Target, a Ref family recombination enhancement nuclease from Alphaproteobacteria (possibly a single domain): MNKPLRRTPMRRKSKKRAAREASPEGREDAEYLAKVHNLPCVICEGFGMTQNSPTEAHHVKSGRFGKDRTPDKMAIPLCHSHHNKLRPYPGDEDKIGYHNAQATWESLYGEDHEYSAATRDRIERMMF

Starting binder, a 112-residue nanobody: EVQLVESGGGLVQAGGSLRLSCVASGIIVSSSPMAWYRQPPGNERDWVATINRDITFYADSVKGRFTVSRDNAKNTLYLQMNSLEPEDTATYYCWDVLSQIWGQGTLVTVSS

A model of the two together, with the target as the first chain:
């Protein structure tokens, strides 16, 4: 009779999120994020490191205003090991994840939001 | 508009030295990580060095021979290249890490 603990229910998508995803803006943002995933990590590229983990889209945290969420077109490409290092990748022992050690990351590489403009420009050239 | 202009390349004998310059406009060199890349003939661009504030990073192949620096009053990035070897022959580019803008390049040829 003793059932195991209930698994946490999947959170349903809000009406606002669903409407946004269906809009032309939402589709453009999704395409943008997909292209970010295909770019080299801006830290590996800028600081001469071999990229050993897949690129992830990092929504920048510095320069945020009040309670607004970071727009998808502010996202930048960081490899897993420079973004949020949860899994080890060989060769990445000394890489600093942004979410793991933000102050250290910033002292080495500058503020994350500073990489957004060039990322956006690079992607827009790819899209025409 | 960001613009980077390299100069100082030329022909030099092995063991010699050159200093490359990269004059920037549209950015402040001291406020951005700045890098040197090089492209040997027929090959991909390879990273050489990066400077961010007072922290410098070097490719293993150039450590101890090359020094990256900048002159903030002239908004200029430098690469001092000593003990040059024929394998250092390449077009050298400066690159603004944040804007991802390349300079036009300056050719360095190291003869035996």
């Amino acid at each position: 009779m003793n059932k195991p603990l209930r698994r946490t229910p999947m959170r349903r998508k809000s009406k606002k999120r669903a409407a946004r995803e269906a809009s032309p803006e939402g589709r453009e943002d999704a395409e943008y994020l997909a292209k970010v995933h295909n770019l080299p990590c801006v830290i590996c590229e800028g600081f001469g490191m071999t990229q050993n983990s897949p690129t992830e889209a990092h929504h920048v945290k510095s320069g945020r205003f009040g309670k607004d969420r970071t727009p998808d077109k502010m996202a930048i490409p960081l490899c897993h090991s420079h973004h949020n290092k949860l899994r080890p990748y060989p060769g990445d022992e000394d890489k600093i994840g942004y979410h793991n050690a933000q102050a250290t990351w910033e002292s080495l590489y500058g503020e994350d939001h500073e990489y957004s403009a060039a990322t956006r420009d690079r992607i827009e050239r790819m899209m025409f | 508009e960001v613009q980077l202009v390299e100069s100082g390349g030329g022909l030099v004998q092995a063991g010699g030295s050159l200093r490359l310059s990269c004059v920037a406009s549209g950015i402040i060199v001291s406020s951005s990580p700045m890098a040197w890349y090089r492209q040997p003939p027929g090959n991909e661009r390879d990273w050489v060095a990066t400077i961010n504030r007072d922290i410098t990073f070097y490719a293993d192949s150039v450590k101890g021979r090359f020094t990256v620096s900048r002159d903030n009053a002239k908004n200029t990035l430098y690469l001092q290249m000593n003990s040059l070897e024929p394998e250092d022959t390449a077009t050298y580019y400066c690159w603004d890490v944040l804007s991802q803008i390349w300079g036009q390049g300056t050719l360095v040829t190291v003869s035996s």

The site was mostly helical, comprising the target's Glu45 to Gly48, Glu106 to Gly110, Glu114, Tyr115, Ala118, Asp121 and Arg122. Nothing here was measured: the structures were predicted, and each substitution's effect was inferred from those predictions. Numbering runs sequentially along each chain and follows no antibody scheme.

In the starting nanobody, which served as the first lead, Pro33, Trp47, Thr50, Asn52 and Phe57 gathered around the target's Phe47. The binder's Tyr37, Thr50 and Asn52 hydrogen-bonded to the target backbone at Glu45, Gly46 and Leu108, respectively. CDR3 reached from the target's Glu45 to Arg122.

The first variant paired Asn52→Gly with Phe57→Tyr in CDR2, and computed binding hardly moved. Glycine gave up the hydrogen bond to the target's Leu108 and the packing on its Phe47, while Tyr57 kept an aromatic ring against Phe47. Either both changes mattered little or they offset each other. Neither was kept.

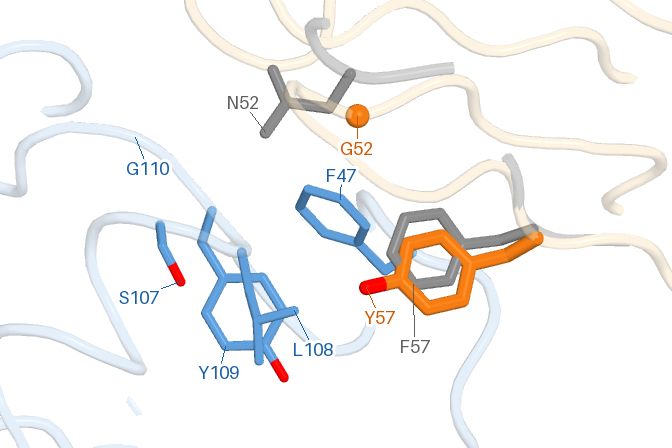
Asn52→Gly and Phe57→Tyr near the target's Phe47 and Leu108, with old side chains in gray, new ones in orange and target residues in blue. Each close-up shows one of several predicted models, with close polar atoms joined by dashes; some don't hold up in repeat predictions, and the text doesn't count them.

Phe57→Pro was predicted to destabilize the complex severely. Proline only grazed the target's Phe47, and the binder's Pro33 lost its contact there too. Removing the ring probably opened up the cluster around Phe47, and proline may also have distorted the strand. Phe57 stayed.

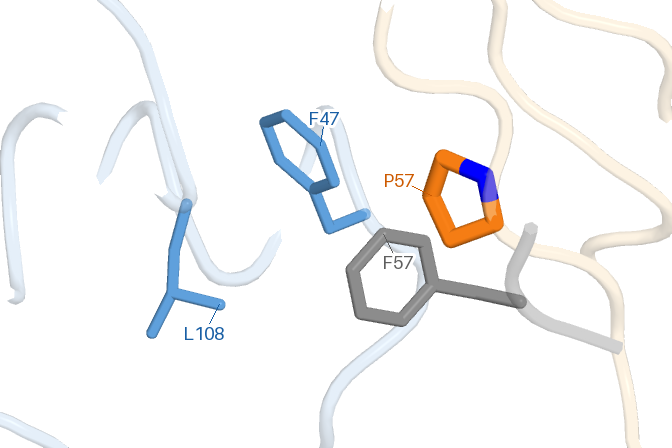
Phe57→Pro beside the target's Phe47 and Leu108.

With Pro33→Glu in CDR1, predicted affinity fell steeply, and the variant was dropped. Proline had rested on the target's Phe47, whereas the glutamate variant could not be placed reliably on the target. A carboxylate is costly to bury beside a nonpolar ring, which may have contributed.

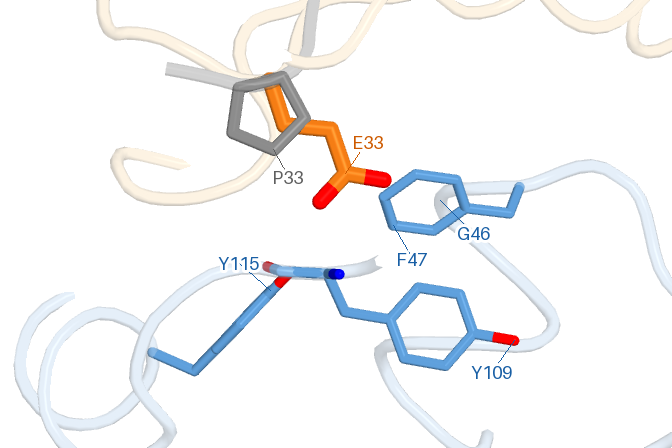
Pro33→Glu, overlaid on the earlier pose, with the target's Phe47, Tyr109 and Tyr115.

Phe57→Trp was predicted to stabilize the complex. Both the old and new rings lay against the target's Phe47, so the gain plausibly came from the broader indole covering the same partner more fully. This variant became the current lead.

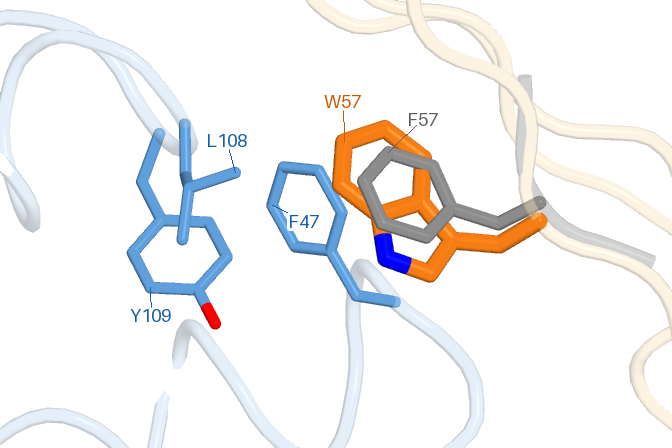
Phe57→Trp with the target's Phe47, Leu108 and Tyr109.

Combining Thr50→Ile and Ile55→Val in CDR2 was predicted to be very damaging. Thr50 had hydrogen-bonded to the backbone of the target's Gly46 and touched Phe47, while Ile55 had only brushed Ser107 and Leu108. The variant had no dependable binding position. Loss of the threonine hydroxyl was the likelier cause, though it was not tested alone. The lead was unchanged.

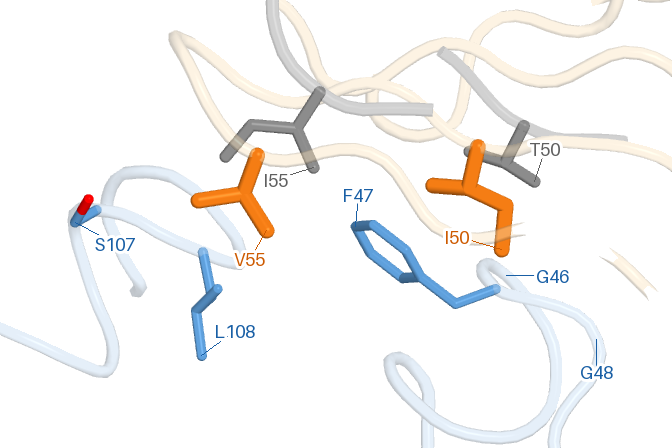
Thr50→Ile and Ile55→Val near the target's Gly46, Phe47, Ser107 and Leu108.

Computed binding went up with Asn52→Tyr in CDR2 plus Gln100→Asn in CDR3. Position 52 traded its hydrogen bond to the target's Leu108 for packing on Phe47, Tyr109 and Gly110. Asn100 kept glutamine's contact with the target's Ala118 and added a hydrogen bond to Asp121, while the binder's Val97 now reached the target's Tyr115. Either substitution could have supplied the gain, and both joined Trp57 in the current lead.

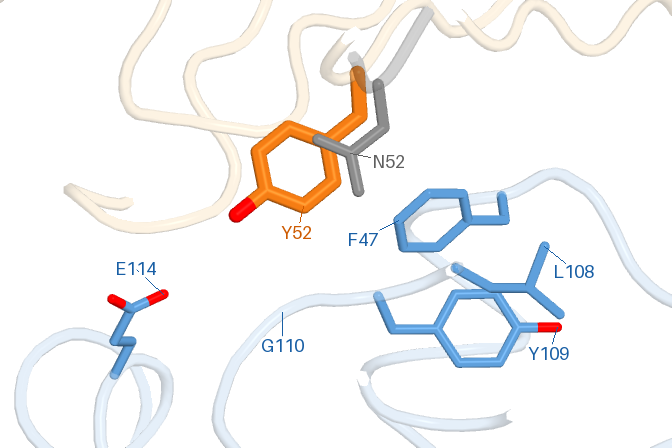
Asn52→Tyr with the target's Phe47, Tyr109 and Gly110.

Pro33→Tyr was predicted to be highly harmful. Proline's contact with the target's Phe47 gave way to an uncertain placement of the whole binder. Since an uncharged aromatic residue fared as poorly as glutamate, the position seemed to depend on proline's compact shape or its restraint on the backbone. Pro33 was retained.

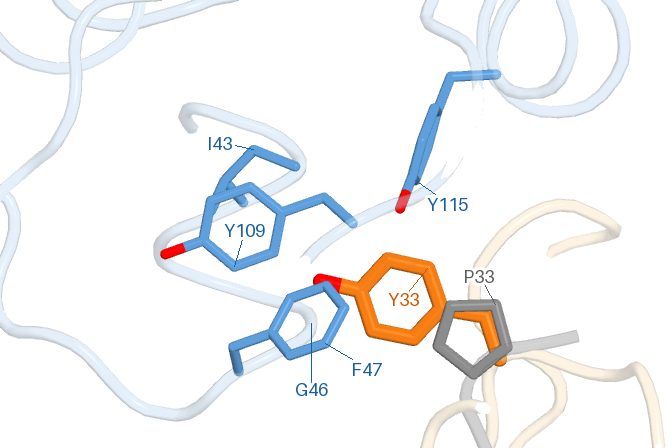
Pro33→Tyr, superimposed on the earlier pose, among the target's Gly46, Phe47, Tyr109 and Tyr115.

Predicted affinity dropped sharply with Tyr52→Asp. The ring that had covered the target's Phe47, Tyr109 and Gly110 was gone, and no convincing complex emerged. Because asparagine and glycine had been workable here in earlier designs, the likely problem was a negative charge on a largely nonpolar patch near the target's Glu114. The variant was set aside.

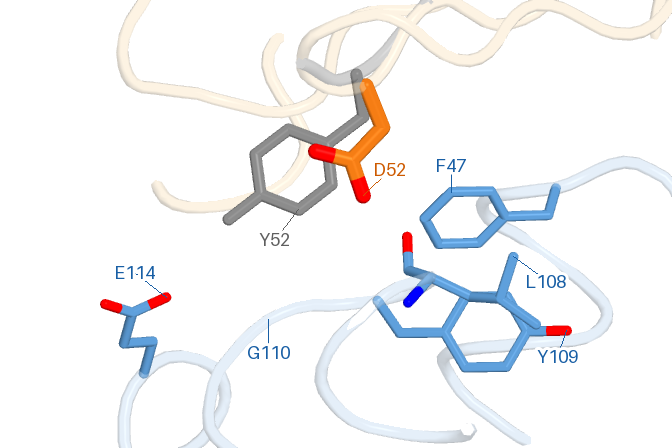
Tyr52→Asp, laid onto the earlier pose, near the target's Phe47, Tyr109 and Glu114.

Tyr52→Phe was predicted to be harmless but no improvement. Phenylalanine preserved the packing on the target's Phe47, Tyr109 and Gly110 and also touched Leu108, suggesting that tyrosine's hydroxyl contributed little. The current lead kept Tyr52.

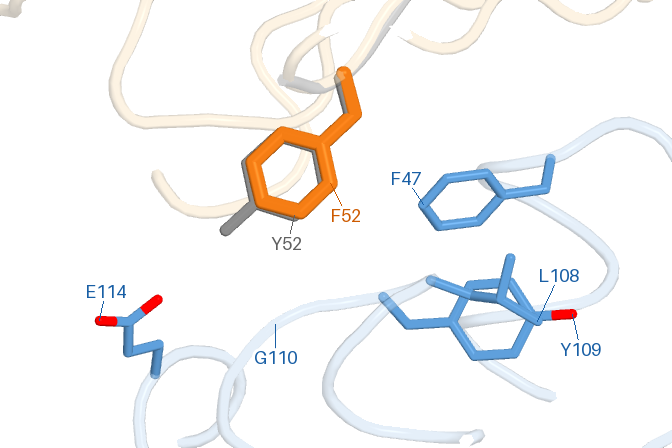
Tyr52→Phe against the target's Phe47, Leu108, Tyr109 and Gly110.

Tyr52→His together with Trp57→Arg sent computed binding down. The smaller histidine still met the target's Phe47 and Tyr109 but no longer Gly110. Arg57 stayed against Phe47, hydrogen-bonded to its backbone and reached the target's Met49, and the binder's Ile55 settled on the target's Leu108. These additions apparently did not make up for exchanging two large rings for more polar groups. Neither substitution was carried forward.

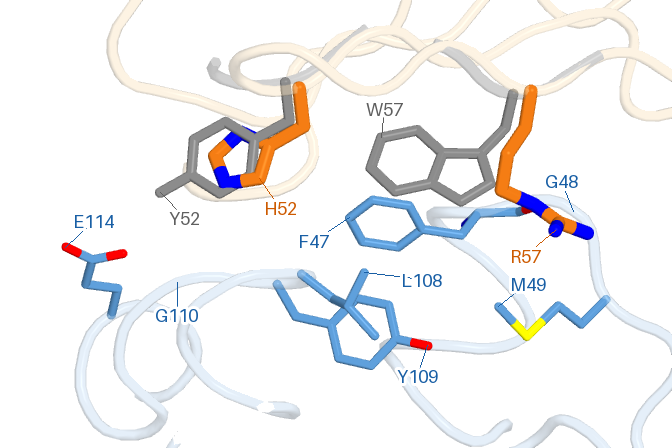
Tyr52→His and Trp57→Arg around the target's Phe47, Met49 and Tyr109.

The CDR1 pair Ile28→Leu and Pro33→Ile was predicted to destabilize the complex greatly. Position 28 had no lasting target contact before or after. Ile33 kept proline's contact with the target's Phe47 and added Tyr115, but the binder's Tyr52 left Phe47, and its Arg53 and Asn100 lost hydrogen bonds to the target's Glu106 and Asp121. The branched side chain may have shifted the binder, although an effect of Leu28 on the loop could not be excluded. The pair was discarded.

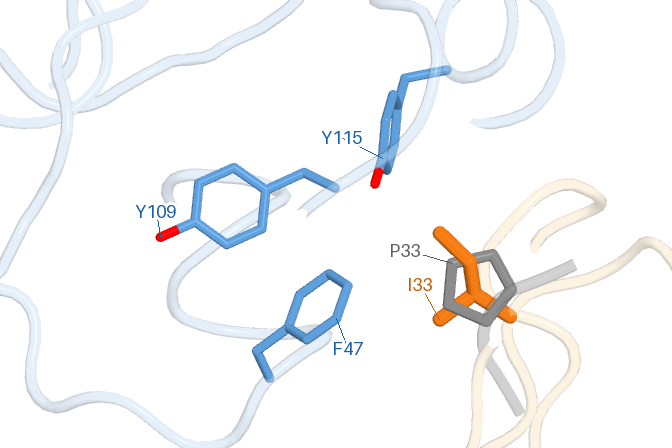
Pro33→Ile next to the target's Phe47, Tyr109 and Tyr115.

Leu98→Arg in CDR3 was predicted to be tolerated, with essentially no change in binding. Like leucine, arginine lay on the target's Glu114 and Tyr115, and it added a salt bridge to Glu114 and hydrogen bonds to the backbone of Tyr109 and Ala118. The binder's Pro33 picked up Tyr115, and its Tyr52 exchanged Phe47 for Leu108. The new polar bonds may only have repaid the cost of shedding water. Leu98 remained in the lead.

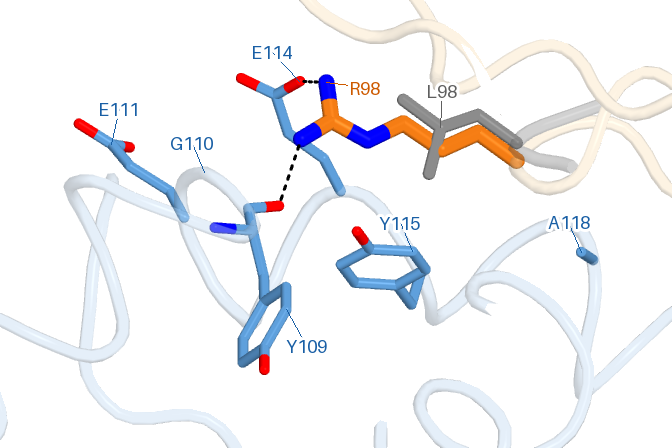
Leu98→Arg with the target's Tyr109, Glu114, Tyr115 and Ala118.

For Pro33→Lys with Thr50→Ala, computed binding went far down. Lys33 extended beyond the target's Phe47 to Tyr109 and Tyr115 and formed a salt bridge with Glu114. Ala50 still touched Phe47 but lost the hydrogen bond to the target's Gly46, which the binder's Trp47 took up. The binder's Asn100 came away from Ala118 and Asp121, and its Tyr52 moved from Phe47 to Leu108. The interface seemed to have rearranged unfavorably, through either substitution or both, and the lead stood.

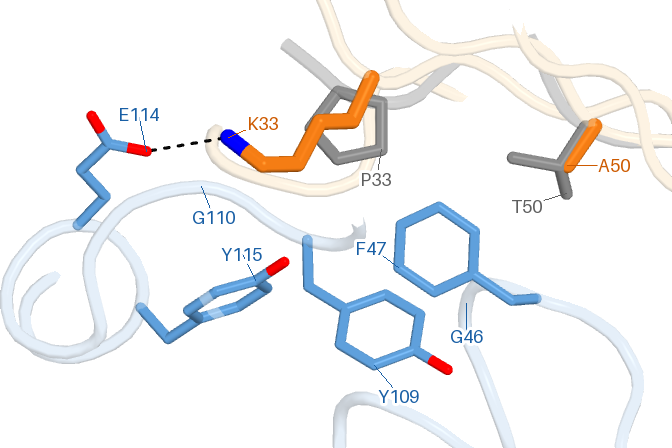
Pro33→Lys and Thr50→Ala near the target's Gly46, Phe47, Glu114 and Tyr115.

Pro33→Asn with Tyr52→Ala was predicted to do heavy damage. Asn33 replaced packing on the target's Phe47 with hydrogen bonds to Tyr115 and the Tyr109 backbone. Of tyrosine's partners, Ala52 kept only Phe47, and the binder's Asn100 lost its bond to the target's Asp121. Reduced nonpolar cover at both positions was a plausible explanation, and neither change was adopted.

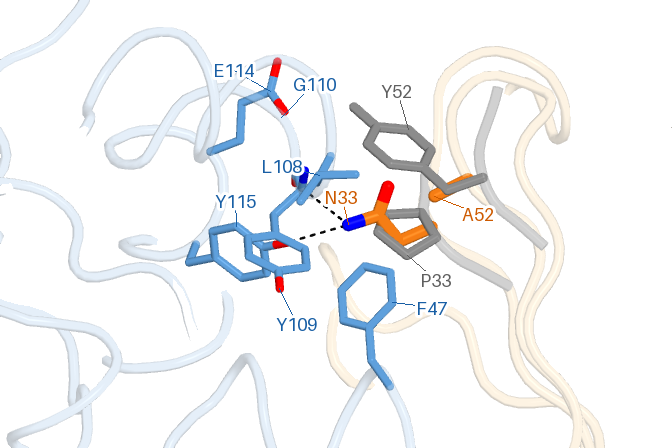
Pro33→Asn and Tyr52→Ala with the target's Phe47, Tyr109, Gly110 and Tyr115.

Predicted affinity fell a long way with Trp95→Tyr and Asn100→Pro in CDR3. Tryptophan had rested on the target's Glu45 and Gly46, whereas tyrosine scarcely reached Glu45. Pro100 still met the target's Ala118 but could not hydrogen-bond to Asp121. Both ends of the loop's grip appeared to loosen, so the loss could not be assigned to one change. The current lead was kept.

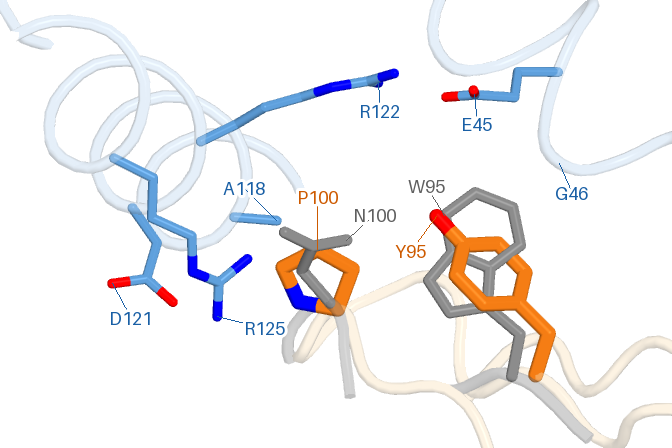
Trp95→Tyr and Asn100→Pro with the target's Glu45, Gly46, Ala118 and Asp121.

Leu98→Phe with Ser99→Arg, also in CDR3, was predicted to be advantageous. Phe98 took over leucine's place on the target's Glu114 and Tyr115. Ser99 had made no consistent contact, and Arg99 only skimmed the target's Ala118, while the binder's Tyr52 slipped off Phe47. The contacts did not clearly explain the gain, though a broader ring or a positive charge near acidic target residues might have helped. Both substitutions entered the current lead.

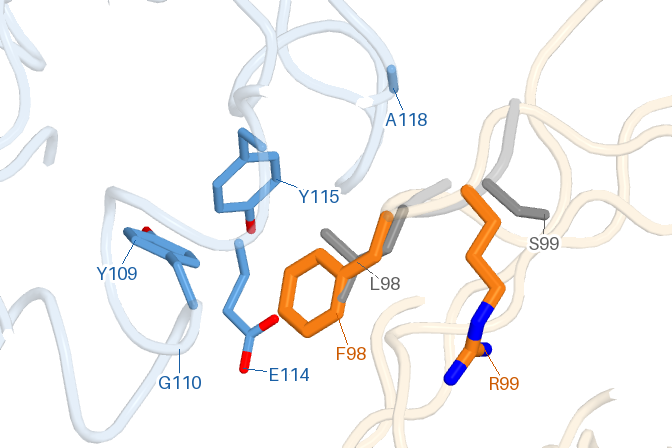
Leu98→Phe and Ser99→Arg near the target's Glu114, Tyr115 and Ala118.

That variant was the best overall, carrying Asn52→Tyr, Phe57→Trp, Leu98→Phe, Ser99→Arg and Gln100→Asn. Its interface was modelled with confidence, and its predicted binding was far better than that of the starting nanobody.

Final sequence: EVQLVESGGGLVQAGGSLRLSCVASGIIVSSSPMAWYRQPPGNERDWVATIYRDITWYADSVKGRFTVSRDNAKNTLYLQMNSLEPEDTATYYCWDVFRNIWGQGTLVTVSS

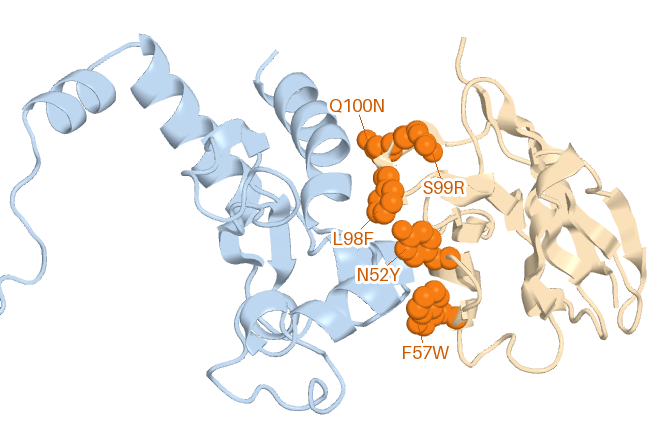
The whole final complex, with the target in pale blue, the binder in pale orange and side chains that differ from the start as orange spheres.

The predictions favored a close, largely nonpolar enclosure of the target's Phe47 by the binder's Pro33, Trp47, Thr50 and a large aromatic residue at 57, where tryptophan did best. Beside it, tyrosine or phenylalanine at 52 suited the target's Tyr109 and Gly110. The binder's Tyr37, Thr50 and Arg53 anchored the complex through hydrogen bonds to the target backbone. In CDR3, the favored arrangement put Trp95 on the target's Glu45, Val97 and Phe98 on its Tyr115, and a short amide at 100 bonded to its Asp121. Phe98, Arg99 and Asn100 were each supported only as part of a pair.

The predictions argued most clearly against replacing the binder's Pro33, and against aspartate at 52 or proline at 57. Changes to Thr50 or Trp95 also looked risky, though they were tried only alongside other substitutions. Salt bridges to the target's Glu114 came with no computed gain, so the predictions favored preserving the fit around its Phe47 over adding polar contacts.